The site on this MmyB-like transcription regulator ligand binding domain-containing protein, from Cellulomonas oligotrophica, poses a mixed chemical problem. Its strands expose leucines, valines and alanines among polar threonines, and the loops around them add prolines and arginines. A binder has to cover the hydrocarbon while leaving polar groups with either a partner or access to water.

Target sequence: MSRRPVYAVDRYWDVLATNALAAYVFGIEPGHNCLVTFFTDEGTARRYPFRDVAGPMMVAQFRAHAARYADDARFREIVEDLLDRSAEFRTLWDRHVVGVTPHVDLVYDHPSLGRLSFAPTVLTPADGADLRLFVYIPKAGTPTEQALRRIV

Starting binder, a 122-residue nanobody: QVQLQESGGGLVQPGGSLRLSCSASGSISRFNLMGWYRQALGKQRELVANITSDGDAIYIDSVKGRFTISRDNAKNMVYLQMNSLKPEDTAVYFCNAYRYRYGNSASSETYWGQGTQVTVSS

Structure prediction before any mutation:
Amino acid sequence: MSRRPVYAVDRYWDVLATNALAAYVFGIEPGHNCLVTFFTDEGTARRYPFRDVAGPMMVAQFRAHAARYADDARFREIVEDLLDRSAEFRTLWDRHVVGVTPHVDLVYDHPSLGRLSFAPTVLTPADGADLRLFVYIPKAGTPTEQALRRIV
Amino acid sequence: QVQLQESGGGLVQPGGSLRLSCSASGSISRFNLMGWYRQALGKQRELVANITSDGDAIYIDSVKGRFTISRDNAKNMVYLQMNSLKPEDTAVYFCNAYRYRYGNSASSETYWGQGTQVTVSS
């Protein structure tokens, strides 16, 4: 039986749902915002060794959604919060990167499990719901799947 | 093309249980994702639970621990076991099947059932 971290986010990157494995591996829970956590959690620098790729992609996706919903106060509130709290976000936001569809392997340095490598699959079910479901497939040729099997 | 048919809805008292079934007219093994969504009167349709082809399931927080999604590819069935039902669970429940095709011309297919009413009377 294969085990994969799976979670879903809305248009704001708010976590709507997660399985137990994603909650354990990534430390995410419903109600958390993935974008805010990425840029403001002090531990993420150690956990995302390739954040110079991941960060711009997250910002570009968020900017595209924010542009579609220009009158939505939640997008503005998230931007204002991040501009205040993260110089890294401010730099990326000011670059105005556009149109990037992410298909980039995730490397994640877990404090207990070691280095994990995933090939992410992004699924967009349900018409017009702005739902994105992430399925993180352990990368072949790495110890990732074995590491995940050790979780009790 | 596949047709999805839900069954098992009905009226139940708070604390009760229902089991929803979704029968597909063809093989469901090709769908990366199947799931249940619900729409309460006057509200937008929302995710309840999704299950991948490999059996990994996710649930929204309000149903976690009470609802269980399962998938039987051999019988072309998806189920939602709903326990400890609350008035807030009252909605039309829809089965969904989703396929994403990889490759140069990546594409997706989405299929919905007609819905089944679940009413939890207080």

Numbering runs sequentially along each chain, with no antibody scheme. All structures and binding outcomes here are computer predictions, with nothing measured. Each mutant is built on, and compared with, the reference, meaning the best design up to that point.

## Mutant 1: I58->W

As a result of I58->W, a great deal of predicted affinity is lost. The binder's I58, in CDR2, lies against target V6, A17, T18, N19 and L133. With tryptophan there, the binder cannot be placed reliably. The indole is probably too bulky for a space that accommodates isoleucine.

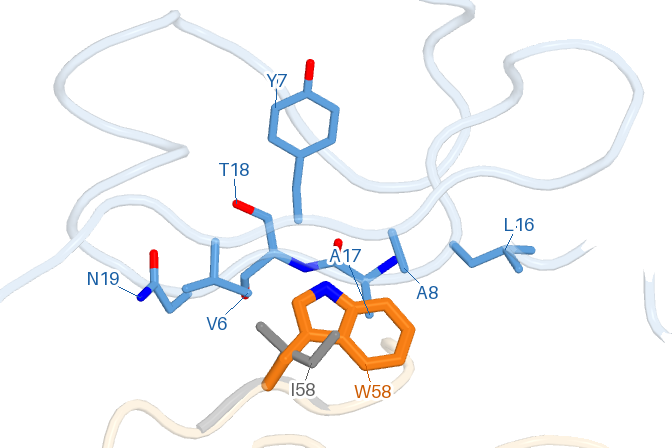
I58->W overlaid on the reference pose near target V6, A17, T18 and N19, with the old side chain gray, the new one orange and target residues blue. Here and below, any dashes link polar atoms that lie close in one sampled model; some don't hold up in repeat predictions, and the text doesn't count them.

## Mutant 2: D56->N, I58->L, Y59->R

With D56->N, I58->L and Y59->R, all in CDR2, the binder is expected to bind far less avidly. In the reference, D56 grazes the target's N-terminal stretch and N19, while Y59 brushes target L16 and A17. The mutant has no dependable binding mode. Leucine moves the branch point of the well-embedded residue 58, and the other substitutions add net positive charge near target R3 and R4. Either could hurt, and they cannot be separated here.

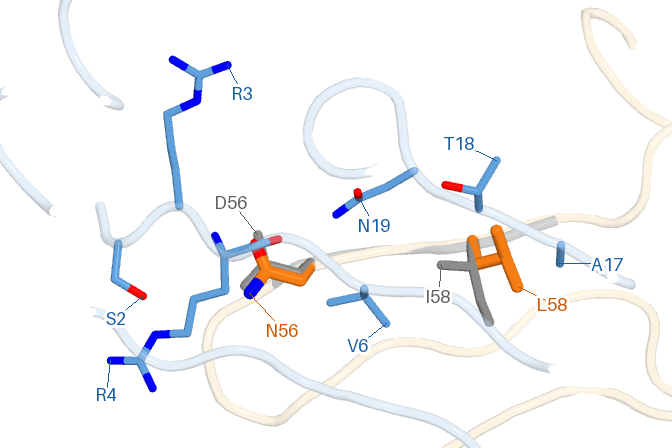
I58->L and D56->N overlaid on the reference pose, with target R3, R4, V6, A17 and N19.

## Mutant 3: I58->N, N96->Y

The binder is altered by I58->N and N96->Y, and its modelled grip is thereby greatly loosened. No credible complex emerges. Asparagine puts an amide where isoleucine meets the hydrocarbon of target V6 and A17, which may cost desolvation without repayment. The binder's N96, in CDR3, only skims target P125, but a tyrosine there could also cause crowding.

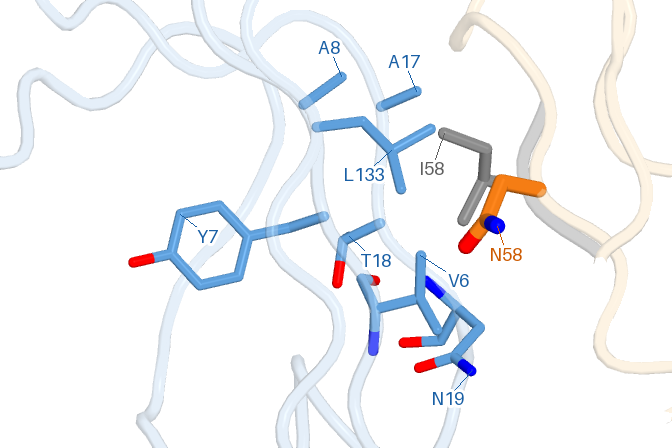
I58->N overlaid on the reference pose, among target V6, A17, T18, N19 and L133.

## Mutant 4: Y59->N

The predicted affinity of the Y59->N mutant, set against the reference, comes out ahead. The tyrosine lightly touches target L16 and A17, and the asparagine is just as peripheral, beside A17 and T18. The binder's framework K64 even loses its hydrogen bond to the target's T18 backbone, so the contacts do not explain the gain. This mutant becomes the reference.

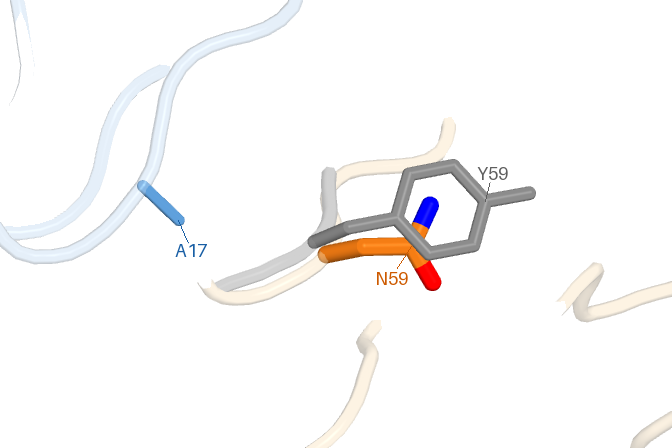
Y59->N beside target A17.

## Mutant 5: D54->W, G55->V, N96->F

As a result of D54->W, G55->V and N96->F, predicted affinity falls steeply, and the binder's placement becomes uncertain. In the reference, D54 forms a salt bridge with target R4, G55 makes no lasting contact, and N96 grazes target P125 and A126. All three replacements add bulk, and valine may also strain a CDR2 turn that glycine adopts easily. No single cause can be assigned.

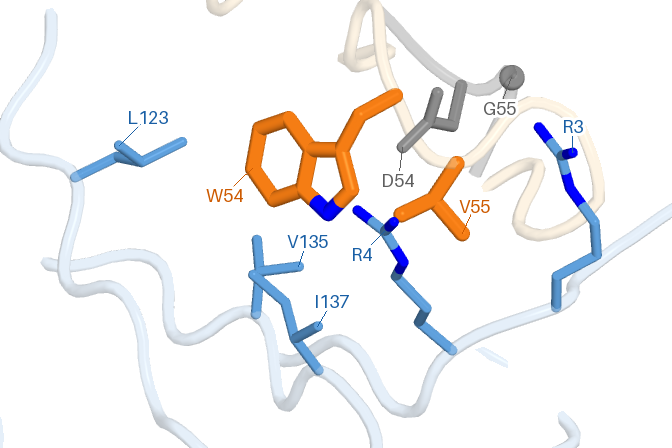
D54->W and G55->V overlaid on the reference pose, with target R3, R4, L123 and V135.

## Mutant 6: R30->S, Y100->L

With R30->S and Y100->L, the binder may well bind more avidly, according to the prediction. Residue 30, in CDR1, stays off the target in both forms. In CDR3, leucine rests on target L123 as the tyrosine does, so that contact needs no aromatic ring. A better aliphatic fit or the removal of a positive charge might help, though the contacts show no clear cause. Both substitutions carry forward.

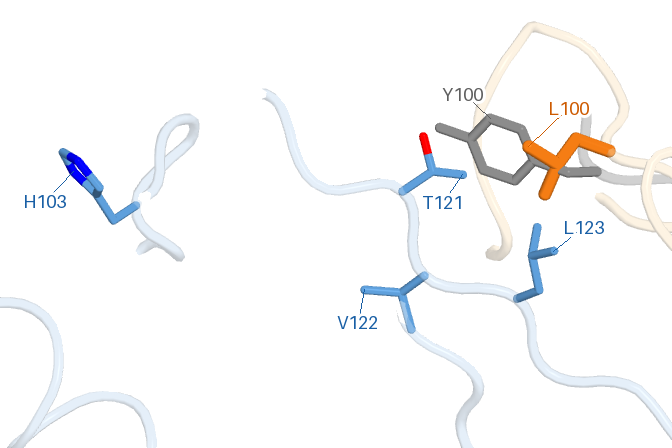
Y100->L near target H103, T121, V122 and L123.

## Mutant 7: N59->M, Y98->M

The binder is altered by N59->M and Y98->M, and its predicted grip is thereby tightened. Residue 59 remains marginal, by target A17. In CDR3, Y98 covers target L123, T124 and P125 and hydrogen bonds to T124, including its backbone. Methionine gives up those bonds but keeps L123 and P125.

The surrounding contacts shift too. The binder's L33 and T52 reach target V135, L33 leaves P125, and framework Y37 moves from A126 and L131 to P125. A flexible methionine may let the nonpolar surfaces settle together, although the gain belongs to the pair of substitutions. Both enter the reference.

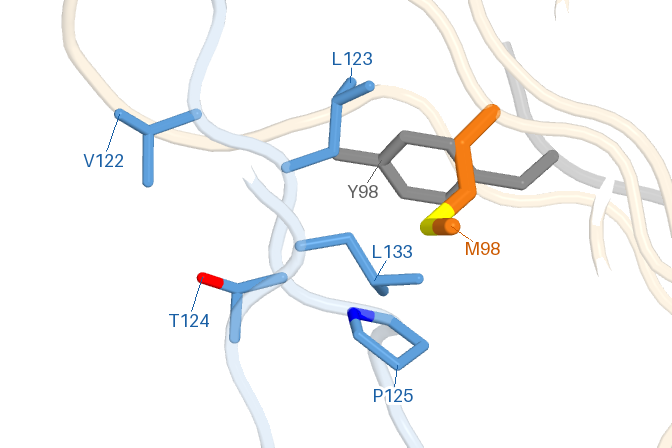
Y98->M against target L123, T124 and P125.

## Mutant 8: L100->Q, S105->T, S108->N

Set against the reference, the mutant with L100->Q, S105->T and S108->N comes out ahead in computed affinity. In CDR3, L100 spans target T121 and L123, whereas glutamine keeps only T121. T105 comes within light contact of target H103. N108 retains the serine's hydrogen bond to the target's T124 backbone, bonds further to T124, and lies against L123.

The binder's M98 now meets target T124 as well, and T110 switches its backbone hydrogen bond from target A126 to T124. Better polar pairing around T124 is a plausible explanation, but no substitution is tested alone. All three carry forward.

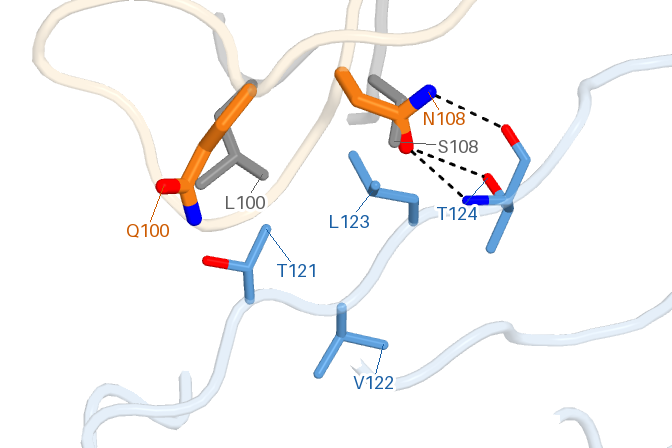
S108->N and L100->Q along target T121, V122, L123 and T124.

## Mutant 9: R99->G

As a result of R99->G, predicted affinity is lost. The binder's R99 only brushes target L123, and glycine makes no lasting contact. However, the hydrogen bond from binder T110 to the target's T124 backbone also disappears, which suggests that the arginine helps hold CDR3 in shape.

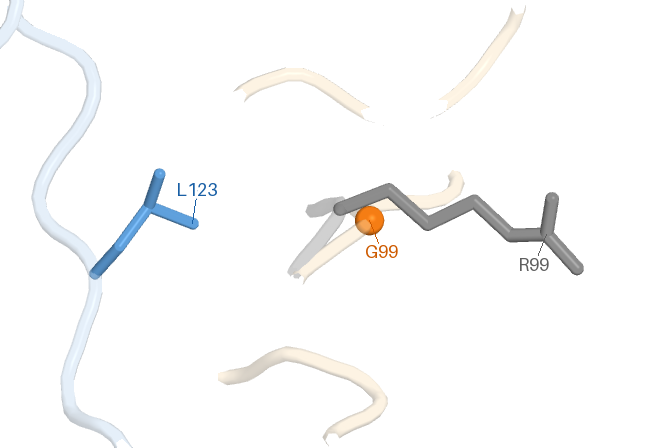
R99->G near target L123.

## Mutant 10: I58->V, R99->L, T105->S

With I58->V, R99->L and T105->S, the binder is expected to bind less avidly. Valine keeps isoleucine's contacts with target V6, A17, T18 and N19, but L99 and S105 lose the light touches on L123 and H103. Binder N32 leaves target L123, and L33 and T52 leave V135. New contacts from binder L33 to target P125, and from D56 to V6 and, through a salt bridge, R4, apparently do not compensate. The loss of R99 may contribute, as in mutant 9.

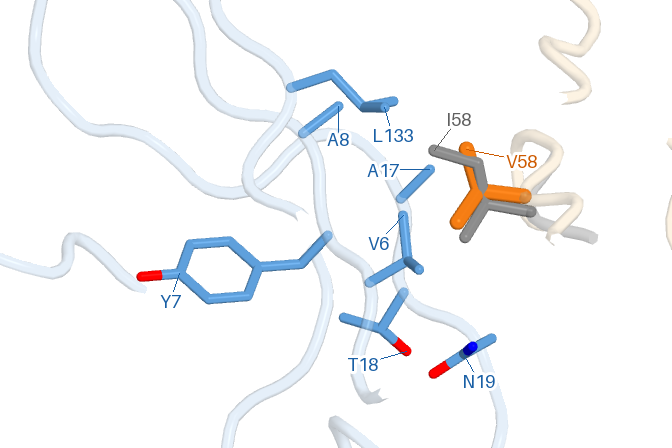
I58->V among target V6, A17, T18, N19 and L133.

## Mutant 11: D56->S, M98->E

The binder is altered by D56->S and M98->E, and its modelled grip is thereby loosened drastically, leaving no trustworthy pose. In the reference, D56 lies against target R4 and hydrogen bonds to its backbone, while M98 covers target L123, T124 and P125. A carboxylate on that largely nonpolar patch is likely to be costly, and serine removes a charge that complements R4.

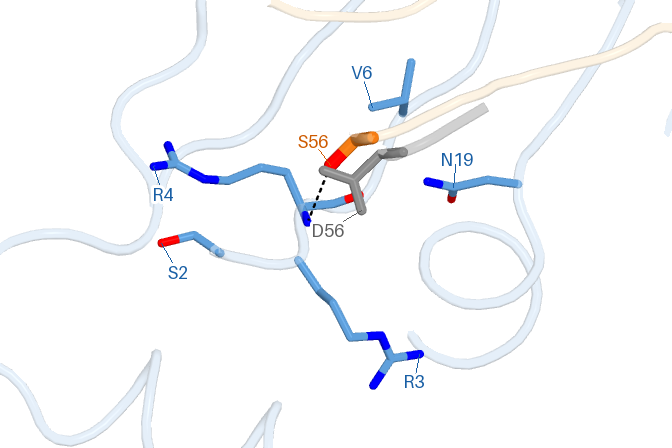
D56->S near target S2, R3, R4, V6 and N19.

## Mutant 12: D54->M, T105->Y, N108->W

With D54->M, T105->Y and N108->W, predicted affinity comes out far behind that of the reference, and no convincing complex forms. Methionine cannot keep the salt bridge to target R4, and tyrosine adds bulk near target H103. Tryptophan replaces the compact amide that hydrogen bonds to target T124 and may not fit beside L123, though its share of the loss is unknown.

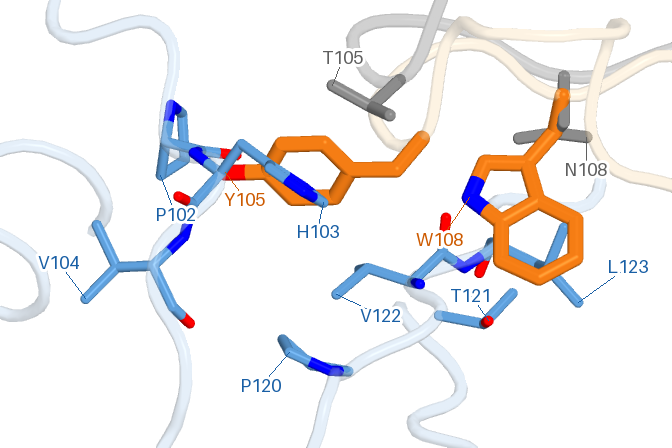
N108->W and T105->Y overlaid on the reference pose, with target H103, T121, V122 and L123.

## Mutant 13: D54->G

As a result of D54->G, predicted affinity is neither appreciably gained nor lost. The salt bridge to target R4 disappears, and glycine offers no contact in its place. The ion pair thus seems dispensable, perhaps because water competes for it. Its removal alone is unlikely to explain mutants 5 and 12. The reference keeps D54.

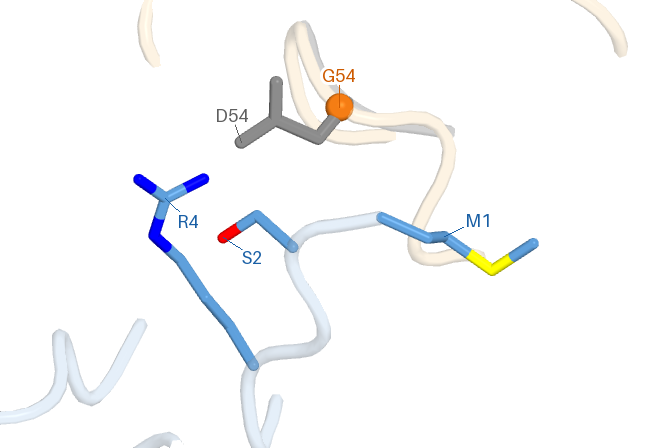
D54->G near target M1, S2 and R4.

## Mutant 14: L33->M, I58->K

With L33->M and I58->K, the binder is predicted to bind far less avidly, and its position is unresolved. The binder's L33, in CDR1, sits among target L123, L133 and V135, where methionine would keep the chemistry but change the shape. Lysine brings a charge to the snug site by target V6 and A17. It is the likelier culprit, although L33->M is not tested separately.

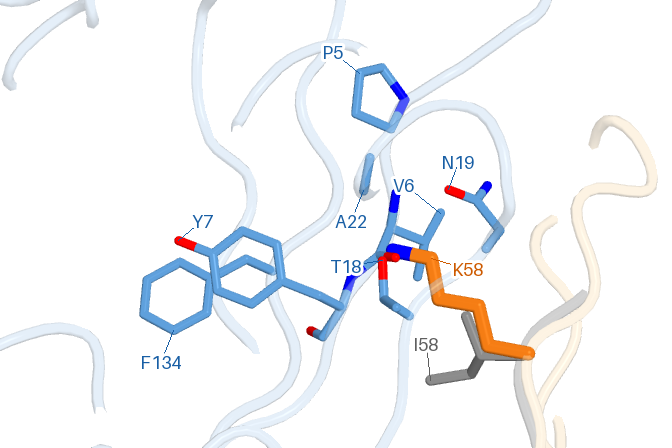
I58->K overlaid on the reference pose, with target V6, Y7, T18 and N19.

## Mutant 15: A57->T

The binder is altered by A57->T, and its predicted grip stays about as it was. Both alanine and threonine merely skim target N19, so this CDR2 position appears to have room for a small polar group without profiting from it. The reference keeps A57.

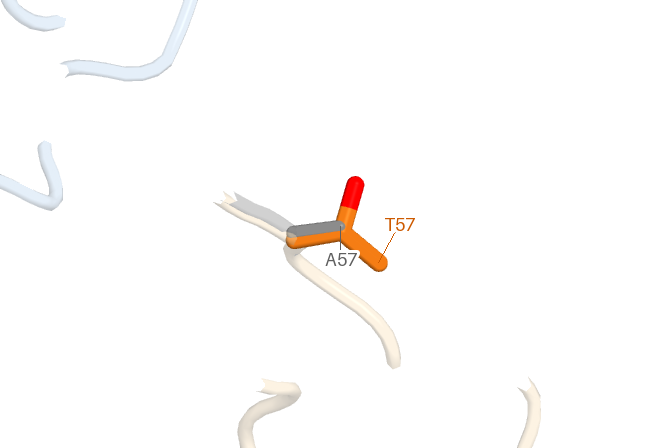
A57->T, with no target residue close enough to be drawn.

## Mutant 16: N32->D, D56->T

The computed affinity of the mutant with N32->D and D56->T comes out behind that of the reference. In CDR1, N32 rests on target T121 and L123, but aspartate keeps only T121, perhaps because a charge is unwelcome beside leucine. Threonine at 56 meets target N19 and gives up the contact and backbone hydrogen bond with R4. Either change could account for the decline.

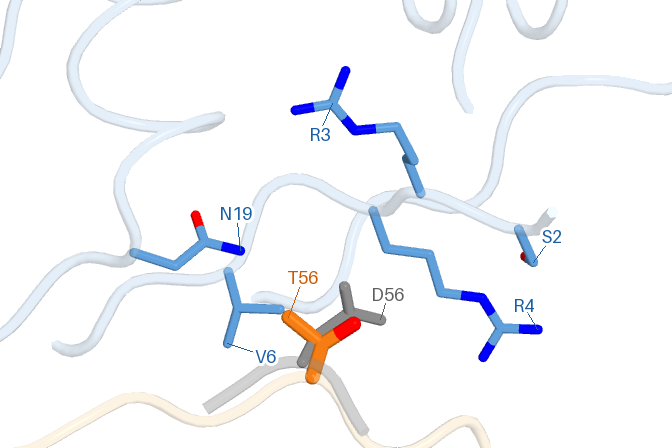
D56->T near target S2, R3, R4, V6 and N19.

## What the target asks of a binder

The best design is mutant 8, with a confidently modelled interface and predicted binding far better than the starting nanobody's. Its net substitutions are R30->S, Y59->M, Y98->M, Y100->Q, S105->T and S108->N.

Final sequence: QVQLQESGGGLVQPGGSLRLSCSASGSISSFNLMGWYRQALGKQRELVANITSDGDAIMIDSVKGRFTISRDNAKNMVYLQMNSLKPEDTAVYFCNAMRQRYGNTASNETYWGQGTQVTVSS

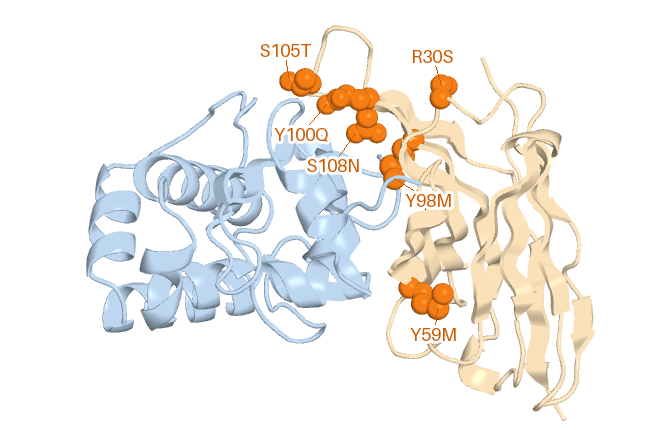
The final complex, with the target pale blue, the binder pale orange and side chains that differ from the start as orange spheres.

The predictions favor nonpolar cover for target L123, P125, L133 and V135, supplied by binder L33 and M98, with framework Y37 and W112 around P125. Beside that patch, they favor small neutral hydrogen-bonding side chains, N108 and T110, at target T124, and uncharged N32 and Q100 at T121. R99 is worth keeping, probably for the shape of CDR3.

In CDR2, the predictions favor isoleucine at 58, against target V6, A17, T18 and N19. Every mutant that replaces it fares worse, and only the one with valine keeps a reliable pose, although tryptophan alone is tested in isolation. Aspartate at 56, beside target R4, is the safer choice, while 54 tolerates glycine, 57 tolerates threonine, and 59 does without its ring.

The changes to avoid are bulk at 58 and, on the weaker evidence of combined substitutions, polar or charged groups at 58, acids at 32 or 98, and aromatic rings at 96 or 108.